# Engineering a nanobody against an Azospirillum lipocalin-like protein

An exposed phenylalanine, set in a β-sheet rich in glutamates, marks this site on the lipocalin-like domain-containing protein from Azospirillum. The binder is a 119-residue nanobody, numbered sequentially rather than by an antibody scheme. All structures and effects on binding are computed, not measured.

Target sequence: MTAARRCKVLGKWRLTEADQWDRAYLDLVEPAYIRFDEDGRSEMVFGALQADLGCETGVSIIFFDFEGNDEMTSIHGTGTAELAEDESLEVEISIHHGDEILIKAHRW

Starting nanobody: EVQLVESGGGLVQPGGSLTLSCAASGFTVSTAAMAWYRQAPGKKRELVAGIGRYGYLYYMDSVKGRFTISRDNAKNSVYLQMNSLRAEDTAVYYCAAFTILGGRLRLYWGQGTLVTVSS

Structure prediction before any mutation:
Amino acid sequence: MTAARRCKVLGKWRLTEADQWDRAYLDLVEPAYIRFDEDGRSEMVFGALQADLGCETGVSIIFFDFEGNDEMTSIHGTGTAELAEDESLEVEISIHHGDEILIKAHRW
Amino acid sequence: EVQLVESGGGLVQPGGSLTLSCAASGFTVSTAAMAWYRQAPGKKRELVAGIGRYGYLYYMDSVKGRFTISRDNAKNSVYLQMNSLRAEDTAVYYCAAFTILGGRLRLYWGQGTLVTVSS
């Protein structure tokens, strides 16, 4: 069995720019990141948000659901992560009853 | 106003084929990540197939080789070609889009189209 897992999005990515938040807010608690693992430990952290991800993995794109907290408030939603042509990652997040956020990321 | 309008659902025998269409207005499908979800009675909504802004594809395992997602930029539409249909494919199918309008990301859902696979 060769190349059974070829998802190029797996691994840890530094979230560096967001369409509606500055870098200081992204890194409010810690350097913002999203990490995609195949063992059910995918997660993301930015601002005061911390969430676990459930992923549907393609080769260069992941569709995911998430559940977690923004400070003391429970949140959930959906998102995508797709490789861009410059090998950065474009992350799209929709928080249920909340904001939609477009975030650029780079391998970390 | 953004709209996603699904069509093409219906009753079909096992082994048959259907083409679902998702006509978009208010945004351009070529600049959006598009997906088909389905929901059967009593089950959670599940992702069936997706196509990213850069054309990268995803298919759930049970539909690989049977379903094909595509987009037609001239008609501003996304399609799901469904071949070799099985009873377990019976569900309401929804089109969804992450698109950018006015510099802001937005997620939109269609109202759904029913597919029934029954002998």

That phenylalanine, target Phe63, meets nanobody residues Leu47 and Tyr58. The CDR2 loop lies against target Glu82 and Glu90, while CDR3 covers the strands around target Ser94. Each round mutates the parent, the best design so far, and is judged against it.

## Round 1: G55K and L105F

As a result of G55K and L105F, predicted affinity increases. In CDR3, Leu105 touches target Glu92, Glu100 and Leu102; the broader phenylalanine adds Ile93, Ser94 and Ile101, while nanobody Phe98 shifts its contacts toward target Phe63. In CDR2, Lys55 only grazes target Glu82, as glycine does, but its charge may suit the acidic surface. Either mutation could be responsible, and both are carried forward.

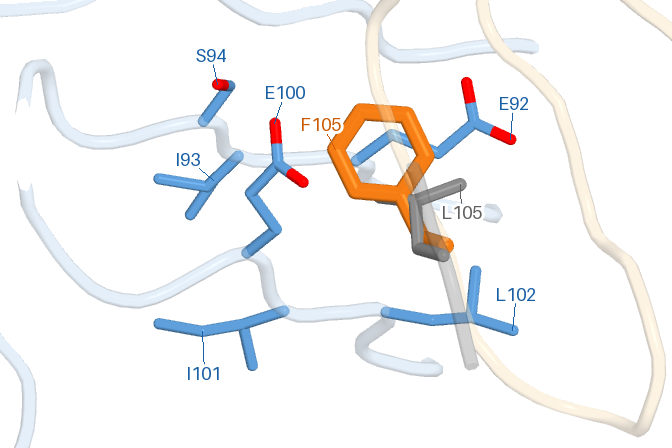
L105F beside target Glu92, Ile93, Ser94 and Leu102, with the old side chain gray, the new one orange and target residues blue. Each close-up shows one of several predicted models, with close polar atoms joined by dashes; the text follows the consensus of the predictions, so the two can differ.

## Round 2: F98N and L107Y

The predicted affinity class for F98N with L107Y is severely compromised. In the parent's CDR3, Phe98 rests on target Phe63, Thr78, Gly79 and Thr80, while Leu107 touches target Thr78 and Ser94 and makes a backbone hydrogen bond to Glu100. The variant cannot be placed reliably. Asparagine may cover too little surface, or tyrosine may crowd its neighbors. The parent stays.

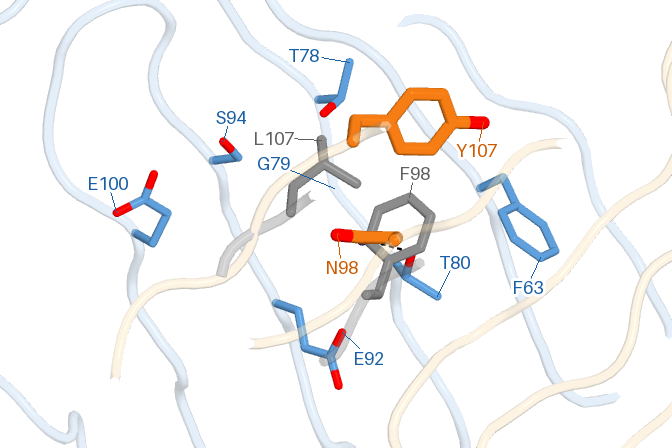
F98N and L107Y with target Phe63, Thr78, Gly79, Ser94 and Glu100.

## Round 3: G52R and F98V

On this modelling, G52R with F98V is a large loss for binding. Gly52 in CDR2 lies just within reach of target Ile61 and Glu82, perhaps leaving no room for arginine, and valine lacks the flat face of Phe98. The nanobody docks differently, with Arg52 pairing with target Glu30 and Val98 against target Tyr25, Leu28 and Ala48. Neither mutation is kept.

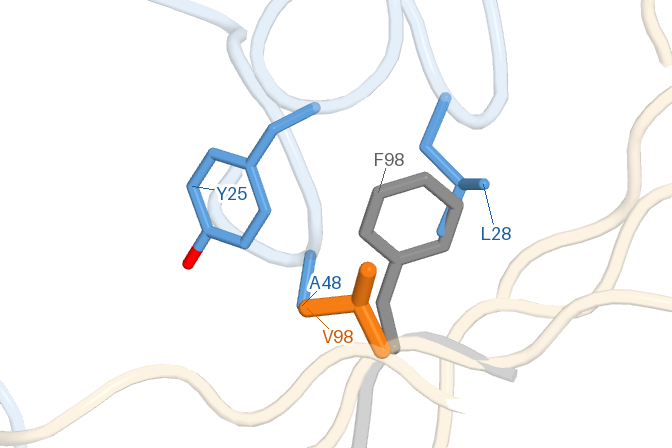
F98V with target Tyr25, Leu28 and Ala48, the parent laid onto the new pose.

## Round 4: Y56G

The Y56G variant is expected to show stronger binding than the parent. Tyr56 in CDR2 leans on target Ser60, Ile61, Glu82 and Leu83. Glycine gives up that packing, but nanobody residues 55 and 56 both gain backbone hydrogen bonds to target Glu82. Removing the ring probably lets the loop settle closer, showing how a smaller residue can serve better. Y56G joins the parent.

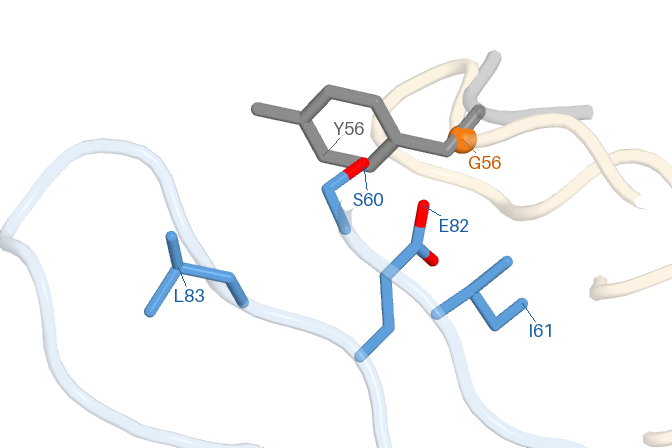
Y56G with target Ser60, Ile61, Glu82 and Leu83.

## Round 5: Y54R and Y58F

For Y54R with Y58F, the predicted outcome is a large loss of affinity. In CDR2, Arg54 replaces tyrosine's hydrogen bond to target Glu90 with a salt bridge but loses touch with Glu85. Phe58 keeps its packing yet lacks the hydroxyl that bonds to target Glu56. Nanobody Ala35 and Phe98 also lose contacts. This pair cannot apportion blame, and the parent stands.

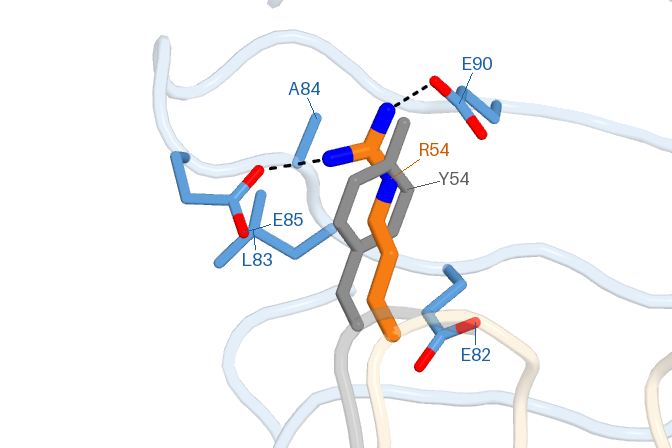
Y54R with target Glu82, Ala84, Glu85 and Glu90.

## Round 6: G52H and F105H

Should G52H and F105H be adopted, the target is predicted to be held far more weakly. No dependable pose emerges. Histidine adds bulk at nanobody position 52, near target Ile61 and Glu82, and polarity at 105, where phenylalanine covers target Ile101 and Leu102. Both replacements of Gly52 so far accompany large losses, suggesting a tight space, though neither is isolated. The pair is dropped.

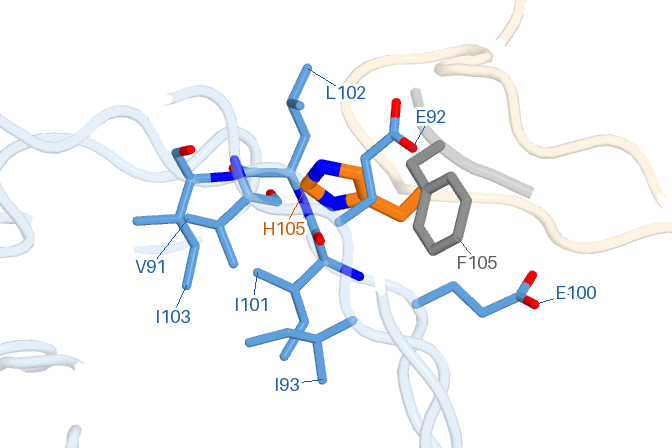
F105H laid onto the parent's pose, with target Glu92, Ile93, Ile101 and Leu102.

## Round 7: Y54R

As a result of Y54R alone, computed affinity falls sharply. Arginine forms salt bridges with target Glu85 and Glu90, yet nanobody Ala35 leaves target Phe63, and nanobody Leu107 leaves target Ser94 and Glu100. Local charge pairing may come at the cost of the wider fit. This mutation could account for round 5 without Y58F, and it is not kept.

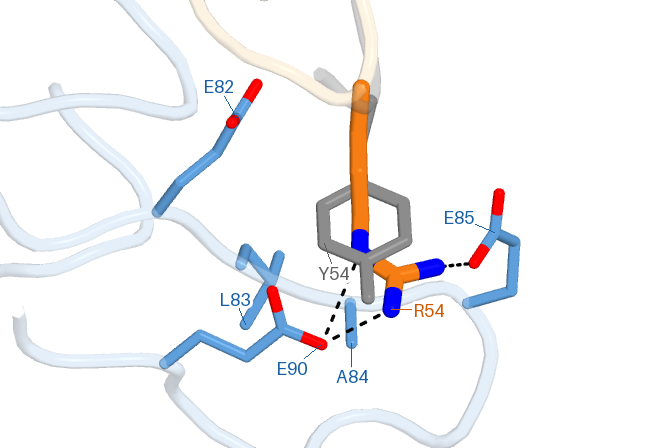
Y54R among target Glu82, Glu85 and Glu90.

## Round 8: F105L

The predicted affinity class for F105L is essentially unaltered. Returning to leucine uncovers target Ile93 and Ser94, but nanobody Phe98 takes them over, leaving target Phe63. The two CDR3 side chains seem to compensate for one another, so the larger ring offers no evident advantage here. The parent retains Phe105.

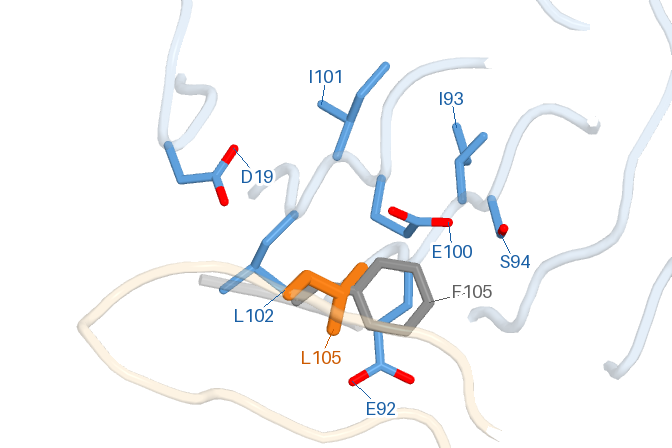
F105L with target Glu92, Ile93, Ser94 and Leu102.

## Round 9: A33T and F105L

By the model's reckoning, A33T with F105L is a gain for binding. Ala33 in CDR1 has no steady contact, whereas threonine touches target Phe63 and hydrogen-bonds to Glu92; its methyl and hydroxyl groups suit that mixed surface. Leu105 again cedes target Ile93 and Ser94 to nanobody Phe98. Since F105L alone is neutral, A33T probably supplies the gain. Both enter the parent.

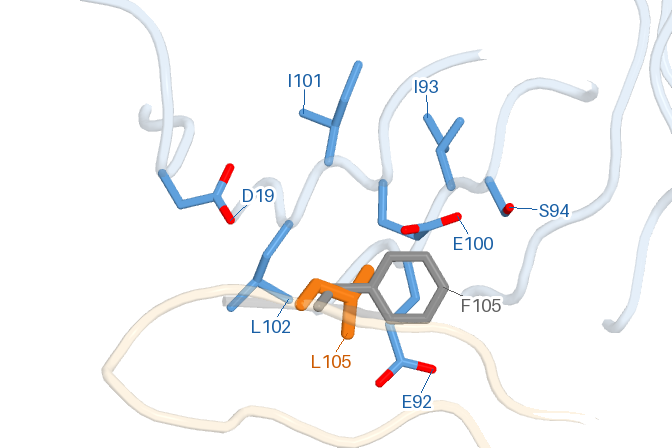
F105L beside target Glu92, Glu100, Ile101 and Leu102.

## Round 10: M34H and R104L

The variant with M34H and R104L is expected to bind on par with the parent. Position 34 in CDR1 merely brushes target Phe63 with either side chain. In CDR3, Arg104 touches target Gln20, whereas leucine only skims Asp19. Both positions appear peripheral, and the parent is unchanged.

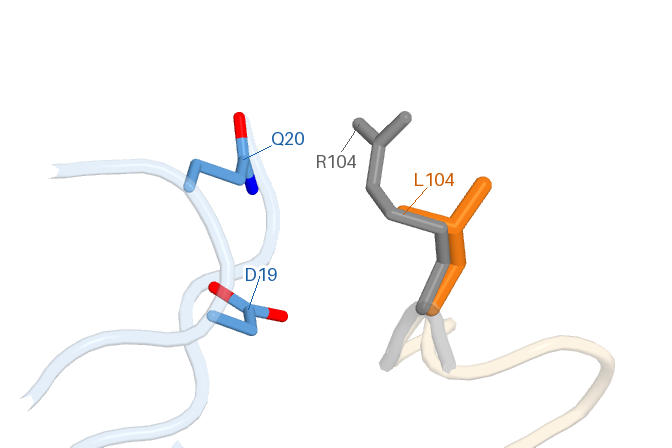
R104L with target Asp19 and Gln20.

## Round 11: Y58N

For Y58N, the predicted outcome is no appreciable change in affinity. Tyr58 hydrogen-bonds to target Glu56 and lies against Thr57 and Phe63. Asparagine instead bonds to the target backbone at Glu56 and Ile61 while still touching Phe63. These polar contacts plausibly offset the missing ring. The parent keeps tyrosine.

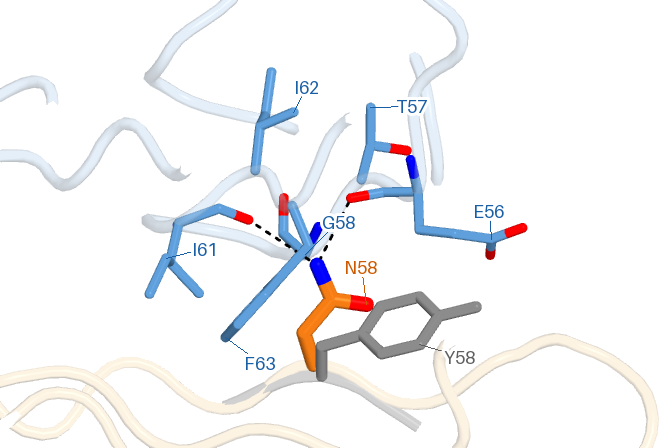
Y58N with target Glu56, Ile61 and Phe63.

## Round 12: T33I and F98W

Should T33I and F98W be adopted, the target is predicted to be held about equally tightly. Ile33 trades the hydrogen bond to target Glu92 for packing against Ile61 and Thr80. Trp98 preserves phenylalanine's contacts and adds target Thr78, while nanobody Arg53 loses its salt bridge to target Glu90. Extra packing may balance the polar losses. Neither mutation is retained.

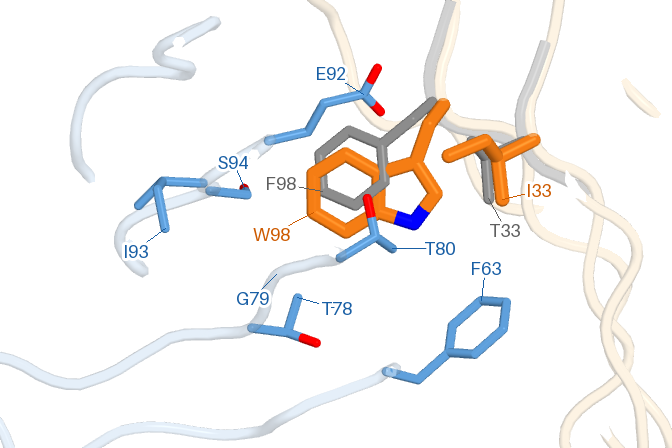
F98W and T33I with target Phe63, Thr78, Thr80 and Glu92.

## Round 13: Y54Q

With Y54Q, predicted affinity holds. Glutamine packs less widely than tyrosine but preserves both the backbone hydrogen bond to target Glu82 and the hydrogen bond to Glu90. An aromatic ring therefore seems dispensable at this CDR2 position. The parent stays.

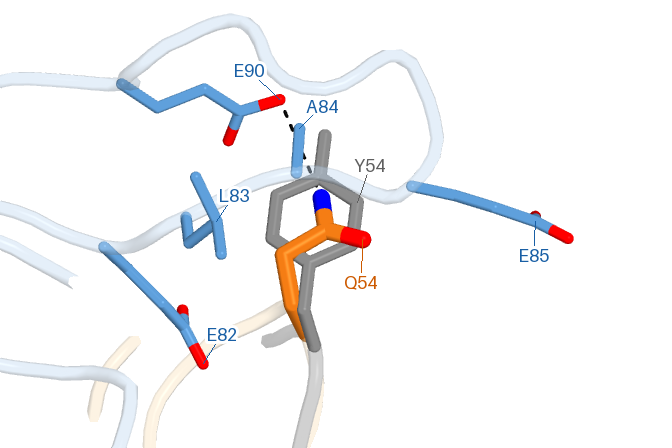
Y54Q with target Glu82, Ala84 and Glu90.

## Round 14: Y54R and K55G

The computed affinity class for Y54R with K55G is roughly unaltered. Arg54 exchanges tyrosine's hydrogen bond to target Glu90 for salt bridges to Glu85 and Glu90. Gly55 keeps lysine's backbone bond to target Glu82, which needs no side chain. Whether K55G is what makes arginine tolerable cannot be read from this pair. Neither is carried forward.

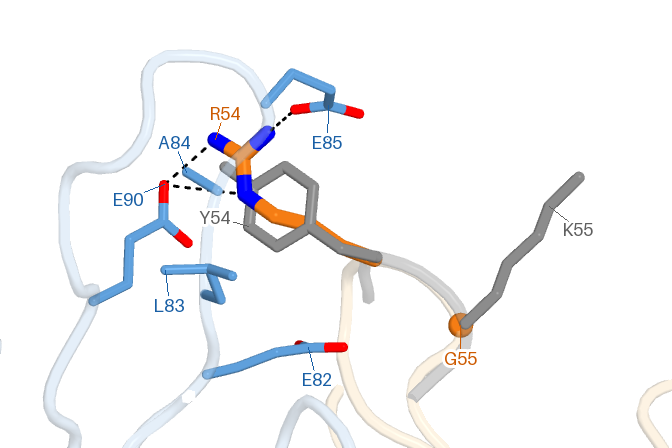
Y54R and K55G with target Glu82, Glu85 and Glu90.

## Round 15: Y54R

As modelled, Y54R alone is a non-event for binding, so K55G is not needed for tolerance. Arginine pairs with target Glu85 and Glu90 as in round 7, but the distant contacts now survive. This parent differs by Thr33 and Leu105, which may steady the interface: a mutation's effect depends on its background. Tyr54 remains.

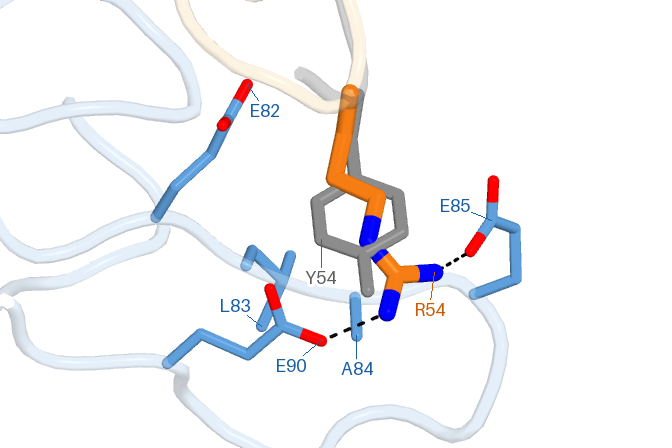
Y54R beside target Ala84, Glu85 and Glu90.

## Round 16: T33I and Y58F

The variant with T33I and Y58F is expected to bind far more weakly than the parent. Packing largely persists, but each mutation removes a hydroxyl, costing position 33 its hydrogen bond to target Glu92 and position 58 its bond to target Glu56. T33I is tolerated alongside F98W, so the cause may be Y58F, the double loss or the absence of tryptophan's compensation. Both are discarded.

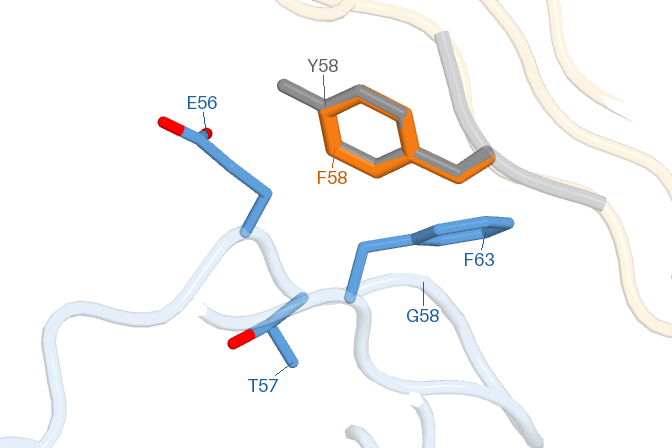
Y58F with target Glu56, Thr57 and Phe63.

## Round 17: T33F

For T33F, the predicted outcome is a large loss of affinity. Phenylalanine reaches target Ile61 and Thr80 but forfeits threonine's contacts with Phe63 and Glu92. Framework Leu47 of the nanobody also loses target Glu56, and nanobody Phe98 loses target Gly79 and Ile93. The ring is probably too bulky for this space. The parent keeps threonine.

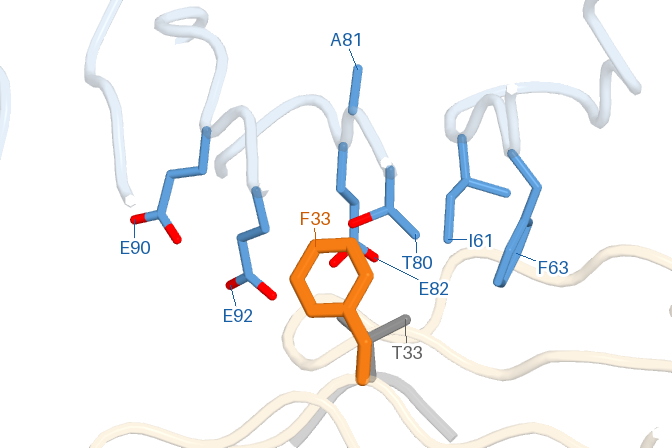
T33F with target Ile61, Phe63, Thr80 and Glu92.

## Round 18: Y54A and R104T

Should Y54A and R104T be adopted, the target is predicted to be held about as tightly. Ala54 gives up target Ala84, Glu85 and Glu90 but retains the backbone bond to Glu82, apparently the more important interaction. Thr104 leaves target Gln20 and scarcely reaches Asp19. The parent is unchanged.

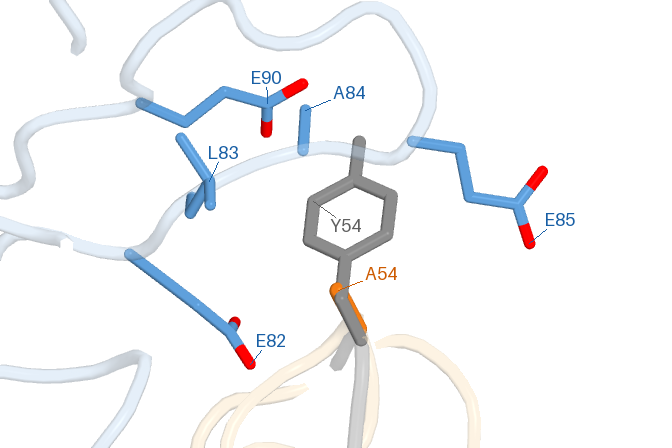
Y54A with target Glu82, Ala84, Glu85 and Glu90.

## What this target wants from a binder

The best design is that of round 9, predicted to bind far better than the start, with a confidently modelled interface. It carries A33T, G55K and Y56G, position 105 having returned to leucine.

Final nanobody: EVQLVESGGGLVQPGGSLTLSCAASGFTVSTATMAWYRQAPGKKRELVAGIGRYKGLYYMDSVKGRFTISRDNAKNSVYLQMNSLRAEDTAVYYCAAFTILGGRLRLYWGQGTLVTVSS

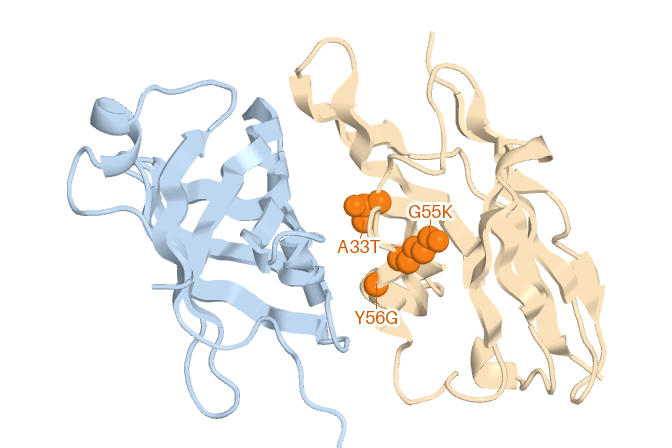
The final complex, target pale blue and nanobody pale orange, with side chains that differ from the start as orange spheres.

The predictions favor a CDR2 whose backbone, from residue 53 to 56, hydrogen-bonds to target Glu82, with glycine preferred over tyrosine at 56. Nanobody Arg53, never varied, pairs with target Glu90 and Glu92. Around target Phe63, they favor side chains that both pack and hydrogen-bond: threonine at nanobody position 33, and tyrosine or asparagine at 58. In CDR3, they favor an aromatic residue at 98, lying over target Gly79 and Thr80, and leucine or phenylalanine at 105.

Nanobody positions 54 and 104 are tolerant in the final background, but arginine at 54 brings no predicted gain despite its acidic neighbors, and costs heavily in an earlier parent. The predictions argue against phenylalanine at 33. Less certainly, because these mutations come in pairs, they also disfavor bulk at 52, small side chains at 98, and removing the hydroxyls at 33 and 58 together.